The target is a LysM domain-containing protein from Cyanophyceae: MTAAQASSQTYTVQPGDTLFLIAQKVYGDGNRWREIYEANRGVIGSTPEQIQVGMVLVIPGLGQPNPNPSNTLNVEATFYSREETQGHPPATGVHGVTLQEALNGRGRIQCAVDPNVIPLLKEFTIILWDGRRVPASALDKGTAIIGNRIDIFVDTIQEAINLGRKPVQVIL

The starting binder is a nanobody (VHH): EVKLVESGGGLVQPGGSLRLSCAASGSISSFIYMGWYRQTPGKQRDLVADILRGGSTYYGDSVKGRFTISRDNTKNTVYLQMNSLKPEDTAVYYCYGKLNKELNYWGQGTQVTVSS

Predicted structure:
């Protein structure tokens, strides 16, 4: 990122775009399309479907980290289970979300992190060992989770054992 | 070790309000998140509301718009303001706090009963 681009990011509407698709491209979340619309009502007009190819739209909130190769971290993933730690709450879609729940589209994987490497509460993306991209959140920490290592929350001890240790990439 | 104690439960008529408090025996400023869950007999605990250390809040679908969670780090207390109460809100309400992957705390619960 250059300082100028982070402070005034824009997007030029392409053929076939909708606000939903633009939001998917720039935020990774198509449901944020309304933020773009509200910031650009003067350009777009009174309804969201009035966007036209060639319009230059201001992308609000784009000062937050984007997934790109320069933000990628190689980390070792280990796994911890709901069965191993008493007091973990039932899954909510916000915290306590396991790998399998996130793979099923039900929230962001809860991960334990080293806060000196990945800040607590940070939302990020994991590129799994098989190439799948899954959303994650730094919602935990542990005394053994140090450096370029994360601990990924899963349902059972057997699942954690079967997964073992895996190299993954983290997009901050 | 931190101890969480809930208070403010009781009997209330439909449409009424209650304010629950969760007092901690120590500092809550380092908890990653704190929240409220509720449980009816024979069911799992369901999320009511969470508040993250940075102030962001999340609500279960059935209470969104009616309940408000807040925290006061100087008093080491988390609050749940419950408005427009319905009979379906009847449950034991538990306070919860996560310090790290090994240290998760629950209170003993406070009964809320919404009945005419």
């Amino acid at each position: 990122m250059t300082a100028a681009q982070a402070s005034s990011q824009t997007y030029t509407v392409q053929p076939g775009d909708t606000l939903f698709l633009i939001a998917q491209k720039v935020y990774g979340d198509g449901n944020r399309w309304r933020e773009i619309y509200e910031a650009n009502r003067g350009v777009i007009g009174s309804t969201p479907e009035q966007i036209q190819v060639g319009m230059v739209l201001v992308i609000p909130g784009l000062g937050q980290p984007n997934p790109n190769p320069s933000n990628t971290l190689n980390v070792e993933a280990t796994f911890y289970s709901r069965e191993e730690t008493q007091g973990h709450p039932p899954a909510t879609g916000v915290h306590g979300v396991t790998l399998q729940e996130a793979l099923n589209g039900r929230g962001r994987i809860q991960c334990a992190v080293d806060p000196n490497v990945i800040p607590l509460l940070k939302e990020f993306t994991i590129i799994l060992w098989d190439g799948r991209r899954v959303p994650a959140s730094a919602l935990d920490k542990g005394t053994a989770i140090i450096g370029n290592r994360i601990d990924i929350f899963v349902d059972t001890i057997q699942e954690a054992i079967n997964l073992g240790r895996k190299p993954v990439q983290v997009i901050l | 070790e931190v101890k969480l104690v809930e208070s403010g439960g009781g009997l209330v008529q439909p449409g009424g309000s209650l304010r629950l408090s969760c007092a901690a025996s120590g500092s809550i400023s380092s908890f990653i998140y704190m929240g409220w869950y509720r449980q009816t007999p024979g069911k799992q605990r369901d999320l009511v509301a969470d508040i993250l250390r940075g102030g962001s809040t999340y609500y279960g679908d059935s209470v969104k718009g009616r309940f408000t969670i807040s925290r006061d780090n100087t008093k080491n207390t988390v609050y749940l303001q419950m408005n427009s109460l319905k009979p379906e809100d009847t449950a034991v309400y538990y306070c919860y706090g996560k310090l790290n992957k090994e240290l998760n705390y629950w209170g003993q619960g406070t009964q809320v009963t919404v009945s005419s």

The site is mostly loops. On the target, one stretch presents Pro89, Pro90, Val94 and His95, Leu120, Leu121 and Leu139 offer hydrophobic surface, and Asp140 and Asp151 supply negative charge. The starting nanobody rests framework aromatics on the prolines, sets CDR2 against Val94, His95 and Leu121, and reaches the aspartates with CDR3 lysines. Numbering is sequential along each chain, with no antibody scheme.

All structures and outcomes here come from computation, not from measured binding. Each variant is compared with the template, meaning the best design so far.

## Variant 1: Leu103→Asn

Binder Leu103 sits in CDR3 and has no lasting contact with the target. Replacing it with asparagine is predicted to be beneficial, and this variant becomes the template. Asn103 has no steady partner either, so the contacts do not explain the gain.

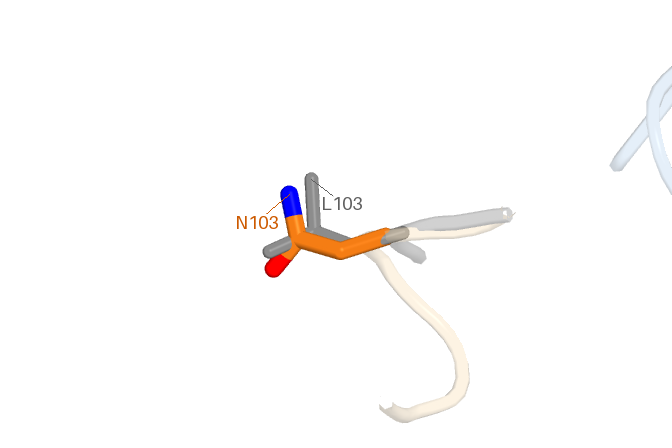
Leu103→Asn, with the old side chain gray and the new one orange; target residues, blue in the close-ups, are too distant to appear here. Only one of the repeated predictions is pictured each time, with dashes for its possible hydrogen bonds; some don't hold up in repeat predictions, and the text doesn't count them.

## Variant 2: Tyr33→Ser, Tyr58→Trp, Leu99→Phe

In CDR1, Tyr33 lies against target His95 and hydrogen-bonds to Gln110. CDR2's Tyr58 covers target Val94, and CDR3's Leu99 grazes target Lys141. The predicted effect is strongly positive, and all three mutations join the template.

Ser33 only brushes target Ala91, while Trp58 and Phe99 keep their predecessors' partners. The pose shifts: binder Ser30 gains a backbone hydrogen bond to target Lys141, binder Tyr37 bonds to the backbone of target Gly87, and binder Asp50 packs against target Ala91 instead of His95. Binder Tyr37 and Tyr96 leave target Pro89. A smaller residue 33 may let the nanobody settle differently, but no mutation can be credited individually.

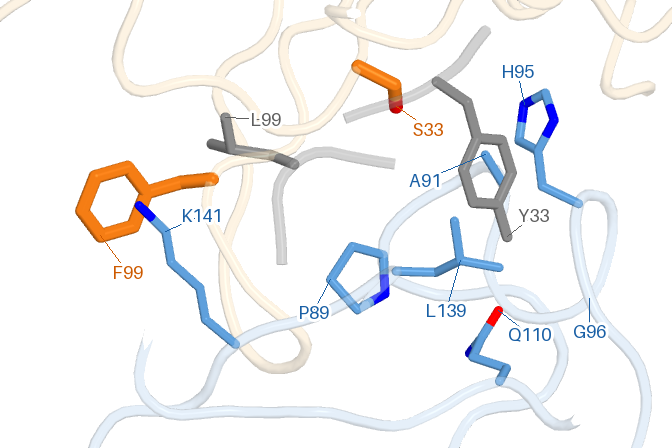
Tyr33→Ser and Leu99→Phe, with target Ala91, His95, Gln110 and Lys141.

## Variant 3: Asp50→Ile

Asp50 in CDR2 touches target Ala91 and hydrogen-bonds to His95. With isoleucine there, the variant comes out far behind in the prediction. It has no reliable pose from which to read contacts. Isoleucine cannot accept the histidine's hydrogen bond, and its branched hydrocarbon probably fits this polar spot poorly.

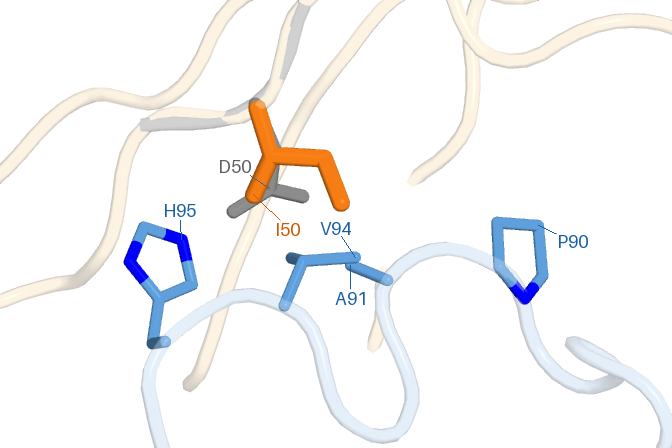
Asp50→Ile laid onto the template's pose, near target Ala91, Val94 and His95.

## Variant 4: Leu52→Phe

CDR2's Leu52 nestles among target His95, Leu121 and Leu139. Phenylalanine is predicted to be strongly deleterious, and the nanobody can no longer be placed with confidence. Hydrophobicity alone seems insufficient here: a rigid ring may be too large for a space that accommodates leucine.

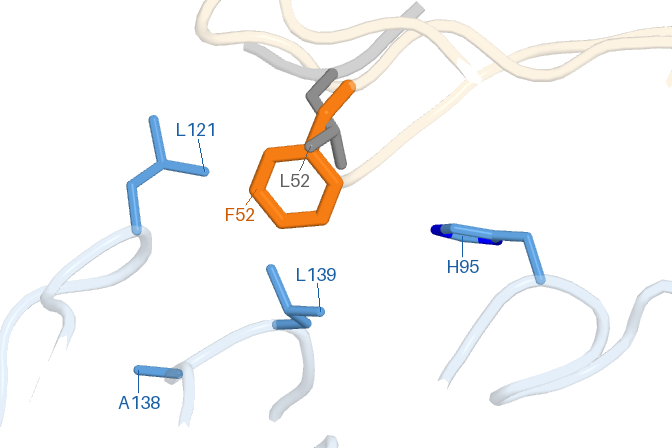
Leu52→Phe among target His95, Leu121, Ala138 and Leu139.

## Variant 5: Ile32→Lys, Tyr96→Gly, Phe99→Thr

Ile32 in CDR1 leans on target Asp140 and Lys141. In CDR3, Tyr96 rests on target Pro90, and Phe99 just reaches target Lys141. The modelled interaction gets much weaker, with no dependable pose. Glycine removes the ring that covers the proline, and the new lysine might be repelled by target Lys141, but these effects cannot be separated.

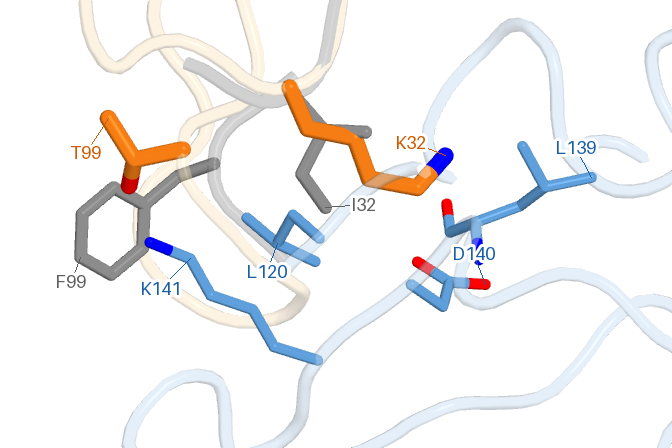
Ile32→Lys and Phe99→Thr superimposed on the template's pose, beside target Leu120, Asp140 and Lys141.

## Variant 6: Leu52→Asn

This mutation puts a polar side chain of similar size where binder Leu52 meets target His95, Leu121 and Leu139. The predicted effect is negative.

Asn52 keeps the histidine but loses both leucines. Elsewhere, binder Glu102 gains a hydrogen bond to target Thr143, and binder Lys101 loses its packing against target Asp140. Taken with the phenylalanine result, this suggests that position 52 needs both nonpolar character and a suitable shape.

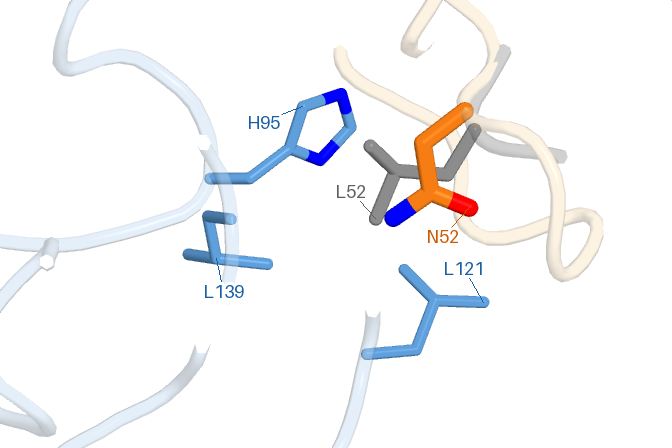
Leu52→Asn with target His95, Leu121 and Leu139.

## Variant 7: Ser56→Asp, Asn100→His, Lys101→Arg

CDR2's Ser56 skims target His95, and CDR3's Asn100 lies against target Lys141. Binder Lys101 is deeply engaged: it packs against target Tyr80, Ala112, Asp140, Gly142, Ile145 and Asp151, forms a salt bridge with Asp151, and makes backbone hydrogen bonds with Asp140 and Lys141. The variant comes out behind in the prediction.

Asp56 and His100 keep the same partners. Arg101 retains the salt bridge and the bond to target Lys141, but packs only against Tyr80 and Asp151. Binder Ser30, Lys98 and Asn104 also lose contacts. Arginine's broad head may fit less snugly than lysine's slim chain, although the other mutations could contribute.

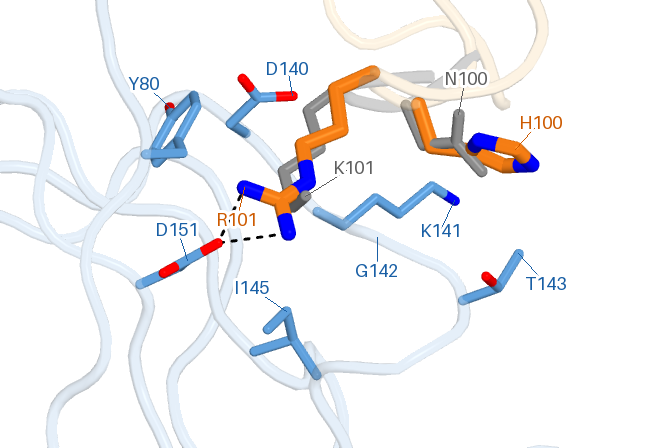
Lys101→Arg and Asn100→His, with target Tyr80, Asp140, Lys141, Ile145 and Asp151.

## Variant 8: Tyr96→Ile

Binder Tyr96, which sits on target Pro90, becomes aliphatic. The modelled interaction gets weaker.

Ile96 reaches both target Pro89 and Pro90, and binder Leu47 picks up target Val94. However, the hydrogen bonds from binder Ser30 and Tyr37 disappear, as does the packing of binder Lys101 on target Asp140. The tyrosine may help hold an orientation that suits the rest of the interface.

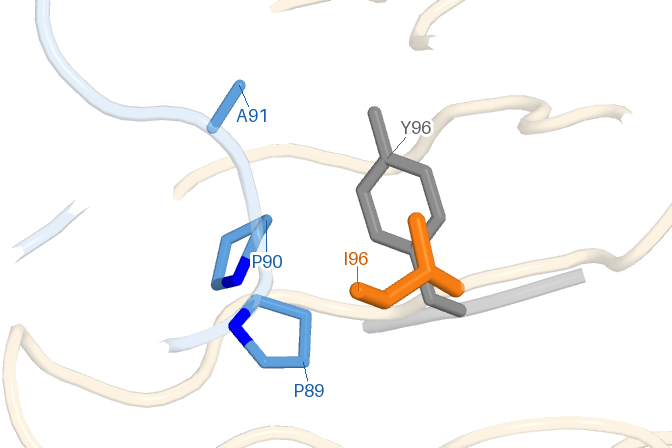
Tyr96→Ile next to target Pro89, Pro90 and Ala91.

## Variant 9: Ile32→Val, Arg53→Lys, Gly54→Leu

Binder Ile32 contacts target Asp140 and Lys141. In CDR2, Arg53 lightly touches target Leu120 and Leu121, and its neighbour Gly54 grazes the latter. The combination is predicted to be highly deleterious, and no convincing pose emerges. The first two mutations are conservative, which makes Gly54→Leu a natural suspect through crowding or loop strain, but it is not tested alone.

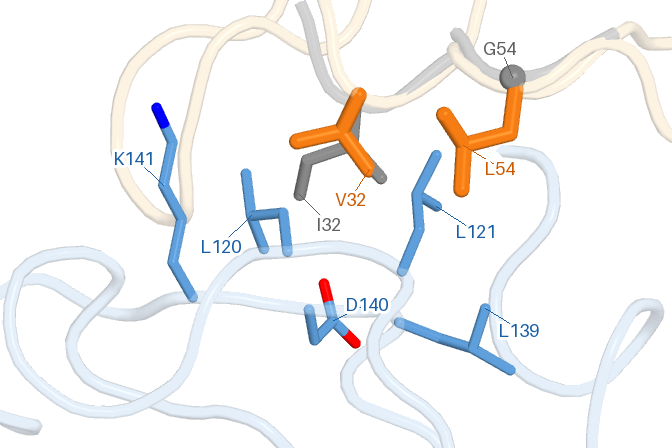
Ile32→Val and Gly54→Leu overlaid on the template's pose, with target Leu120, Leu121, Asp140 and Lys141.

## Variant 10: Tyr96→Lys

Here a flexible, charged chain replaces the binder ring that covers target Pro90. The predicted effect is large and negative.

Lys96 hydrogen-bonds to target Thr92 but gives up the proline. Binder Tyr37 also leaves that proline and loses its bond to target Gly87, and the bond from binder Ser30 goes too. A new polar contact apparently cannot pay for uncovering a proline, whose ring pairs well with aromatic faces.

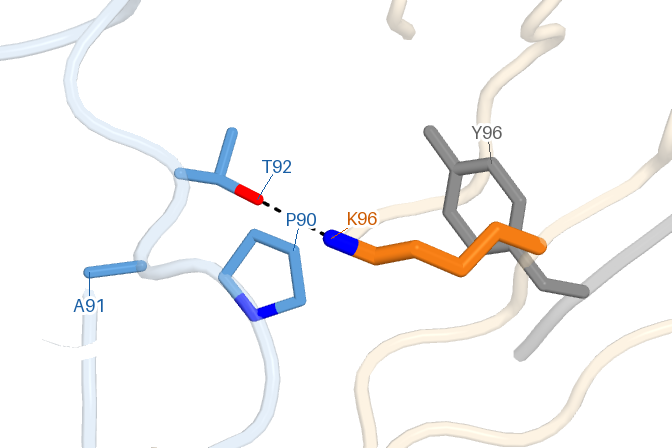
Tyr96→Lys beside target Pro90, Ala91 and Thr92.

## Variant 11: Gly54→Ala, Phe99→Leu, Glu102→Asp

Binder Gly54 and Phe99 make only glancing contact with target Leu121 and Lys141, respectively. CDR3's Glu102 lies on target Gly142 and hydrogen-bonds to the backbone of Thr143. In the prediction this variant falls far behind, and its placement is uncertain. Aspartate may be too short to reach that backbone, or position 54 may need glycine; the return to Leu99 could also matter.

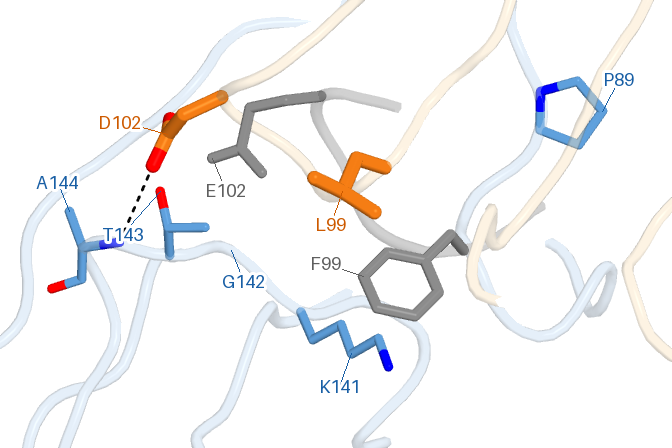
Glu102→Asp and Phe99→Leu, with target Lys141, Gly142 and Thr143.

## Variant 12: Lys98→Arg, Asn100→Leu, Asn104→Arg

All three positions are in CDR3. Lys98 touches target Pro89, hydrogen-bonds to Thr92 and forms a salt bridge with Asp140. Binder Asn100 meets target Lys141, and binder Asn104 lies against target Pro89 and Pro90. The modelled interaction becomes far weaker, leaving no trustworthy pose. Two bulky arginines near the prolines could crowd the interface, though the cause remains unresolved.

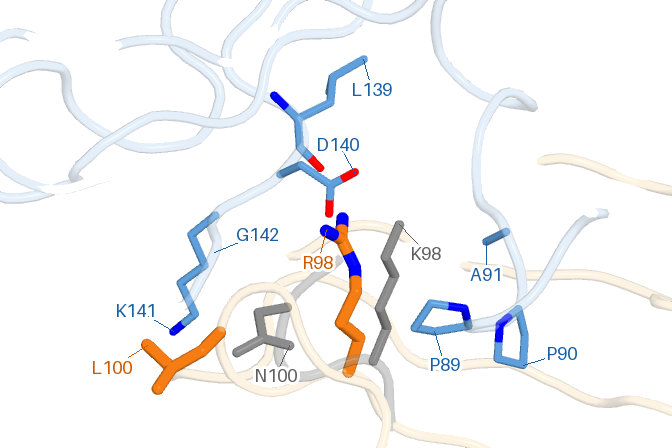
Lys98→Arg and Asn100→Leu placed on the template's pose, near target Pro89, Pro90, Asp140 and Lys141.

## Variant 13: Trp58→Val

Binder Trp58 covers target Val94. Shrinking it to valine is predicted to be deleterious.

Val58 still touches that residue and adds target His95, but binder Ser30 and Tyr37 lose their hydrogen bonds, and binder Asp50 comes off target Ala91. The large ring probably helps set how the nanobody sits. This comparison does not show whether tryptophan beats the original tyrosine.

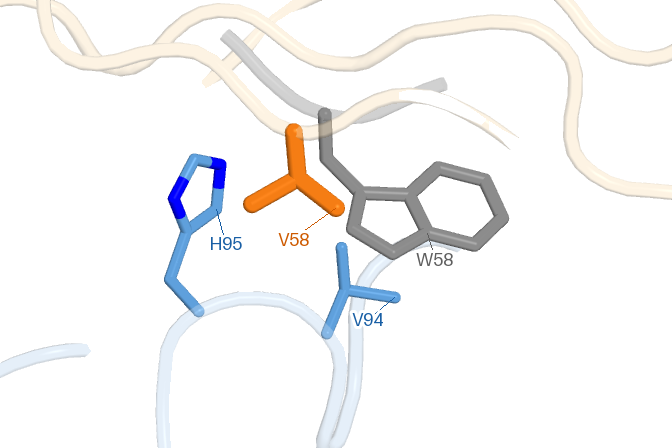
Trp58→Val against target Val94 and His95.

## Variant 14: Leu52→Ile, Gly54→Asp, Lys101→Arg

Binder Leu52 fits among target His95, Leu121 and Leu139, binder Gly54 borders target Leu121, and binder Lys101 pairs with target Asp151. The predicted effect is sharply negative, and the complex has no well-defined arrangement. Altered branching at 52, a charge beside a target leucine and a bulkier residue 101 are all plausible causes.

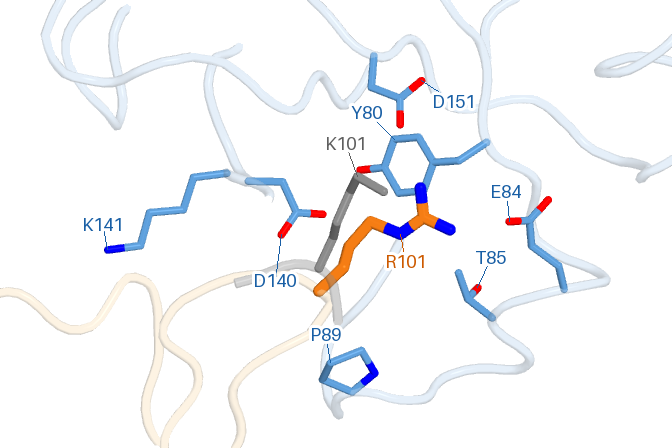
Lys101→Arg laid onto the template's pose, with target Tyr80, Asp140, Lys141 and Asp151.

## Variant 15: Ile32→Val, Arg53→Leu, Tyr96→Asn

Binder Ile32 rests on target Asp140 and Lys141, binder Arg53 brushes target Leu120 and Leu121, and binder Tyr96 covers target Pro90. The prediction puts this variant behind the template.

Val32 trades target Asp140 for Leu120, Leu53 hardly reaches target Leu121, and Asn96 has no stable contact. Binder Trp106 leaves target Pro90, while binder Tyr37 moves its hydrogen bond from the target backbone at Gly87 to Ala91. Poorer proline coverage is a likely contributor. Since Val32 allows a pose here, it is unlikely to explain variant 9 by itself.

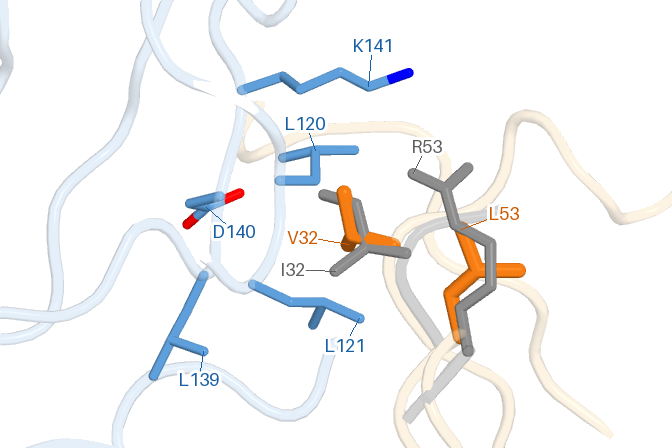
Ile32→Val and Arg53→Leu, with target Leu120, Leu121, Asp140 and Lys141.

## Variant 16: Leu52→Phe, Glu102→Asn, Asn104→Ser

Binder Leu52 contacts target His95, Leu121 and Leu139. In CDR3, Glu102 engages target Gly142 and Thr143, and Asn104 lies on the target prolines. The modelled interaction gets much weaker, with no credible pose. Leu52→Phe has a similar effect alone, so little can be learned about the other mutations except that they do not rescue it.

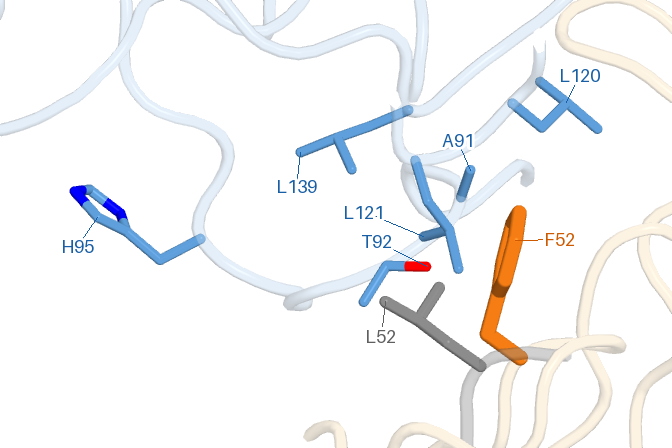
Leu52→Phe with target His95, Leu120, Leu121 and Leu139.

## What the target wants

The best design is variant 2, which carries Tyr33→Ser, Tyr58→Trp and Leu99→Phe on top of Leu103→Asn. It comes out far ahead of the start in the prediction, with a confidently modelled interface.

Its sequence is: EVKLVESGGGLVQPGGSLRLSCAASGSISSFISMGWYRQTPGKQRDLVADILRGGSTWYGDSVKGRFTISRDNTKNTVYLQMNSLKPEDTAVYYCYGKFNKENNYWGQGTQVTVSS

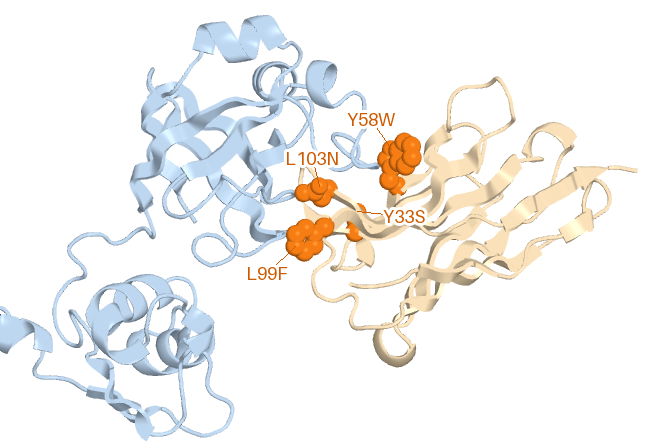
The final complex, with the target pale blue, the binder pale orange and side chains that differ from the start as orange spheres.

In CDR3, the predictions favor keeping Lys98 and Lys101 opposite target Asp140 and Asp151, with binder Glu102 reaching the backbone of target Thr143, although these positions are only tested in combinations. Around target Pro90 they favor aromatic cover from binder Tyr96, accompanied by framework Tyr37 and Trp106. In CDR2, single mutations support a hydrogen-bond acceptor at 50 for target His95, leucine at 52 for target Leu121 and Leu139, and a large aromatic at 58 over target Val94. Binder Ser33, Trp58 and Phe99 are best kept together, since their predicted gain comes as a set.

The predictions argue against a hydrophobic replacement at binder position 50, a ring or polar group at 52, and losing the aromatic at 58 or 96. More tentatively, they discourage replacing Gly54 or swapping the interface lysines for arginine. A new local contact is no guarantee of progress: several variants gain one, lose the hydrogen bonds from binder Ser30 or Tyr37, and have a weaker modelled interaction overall.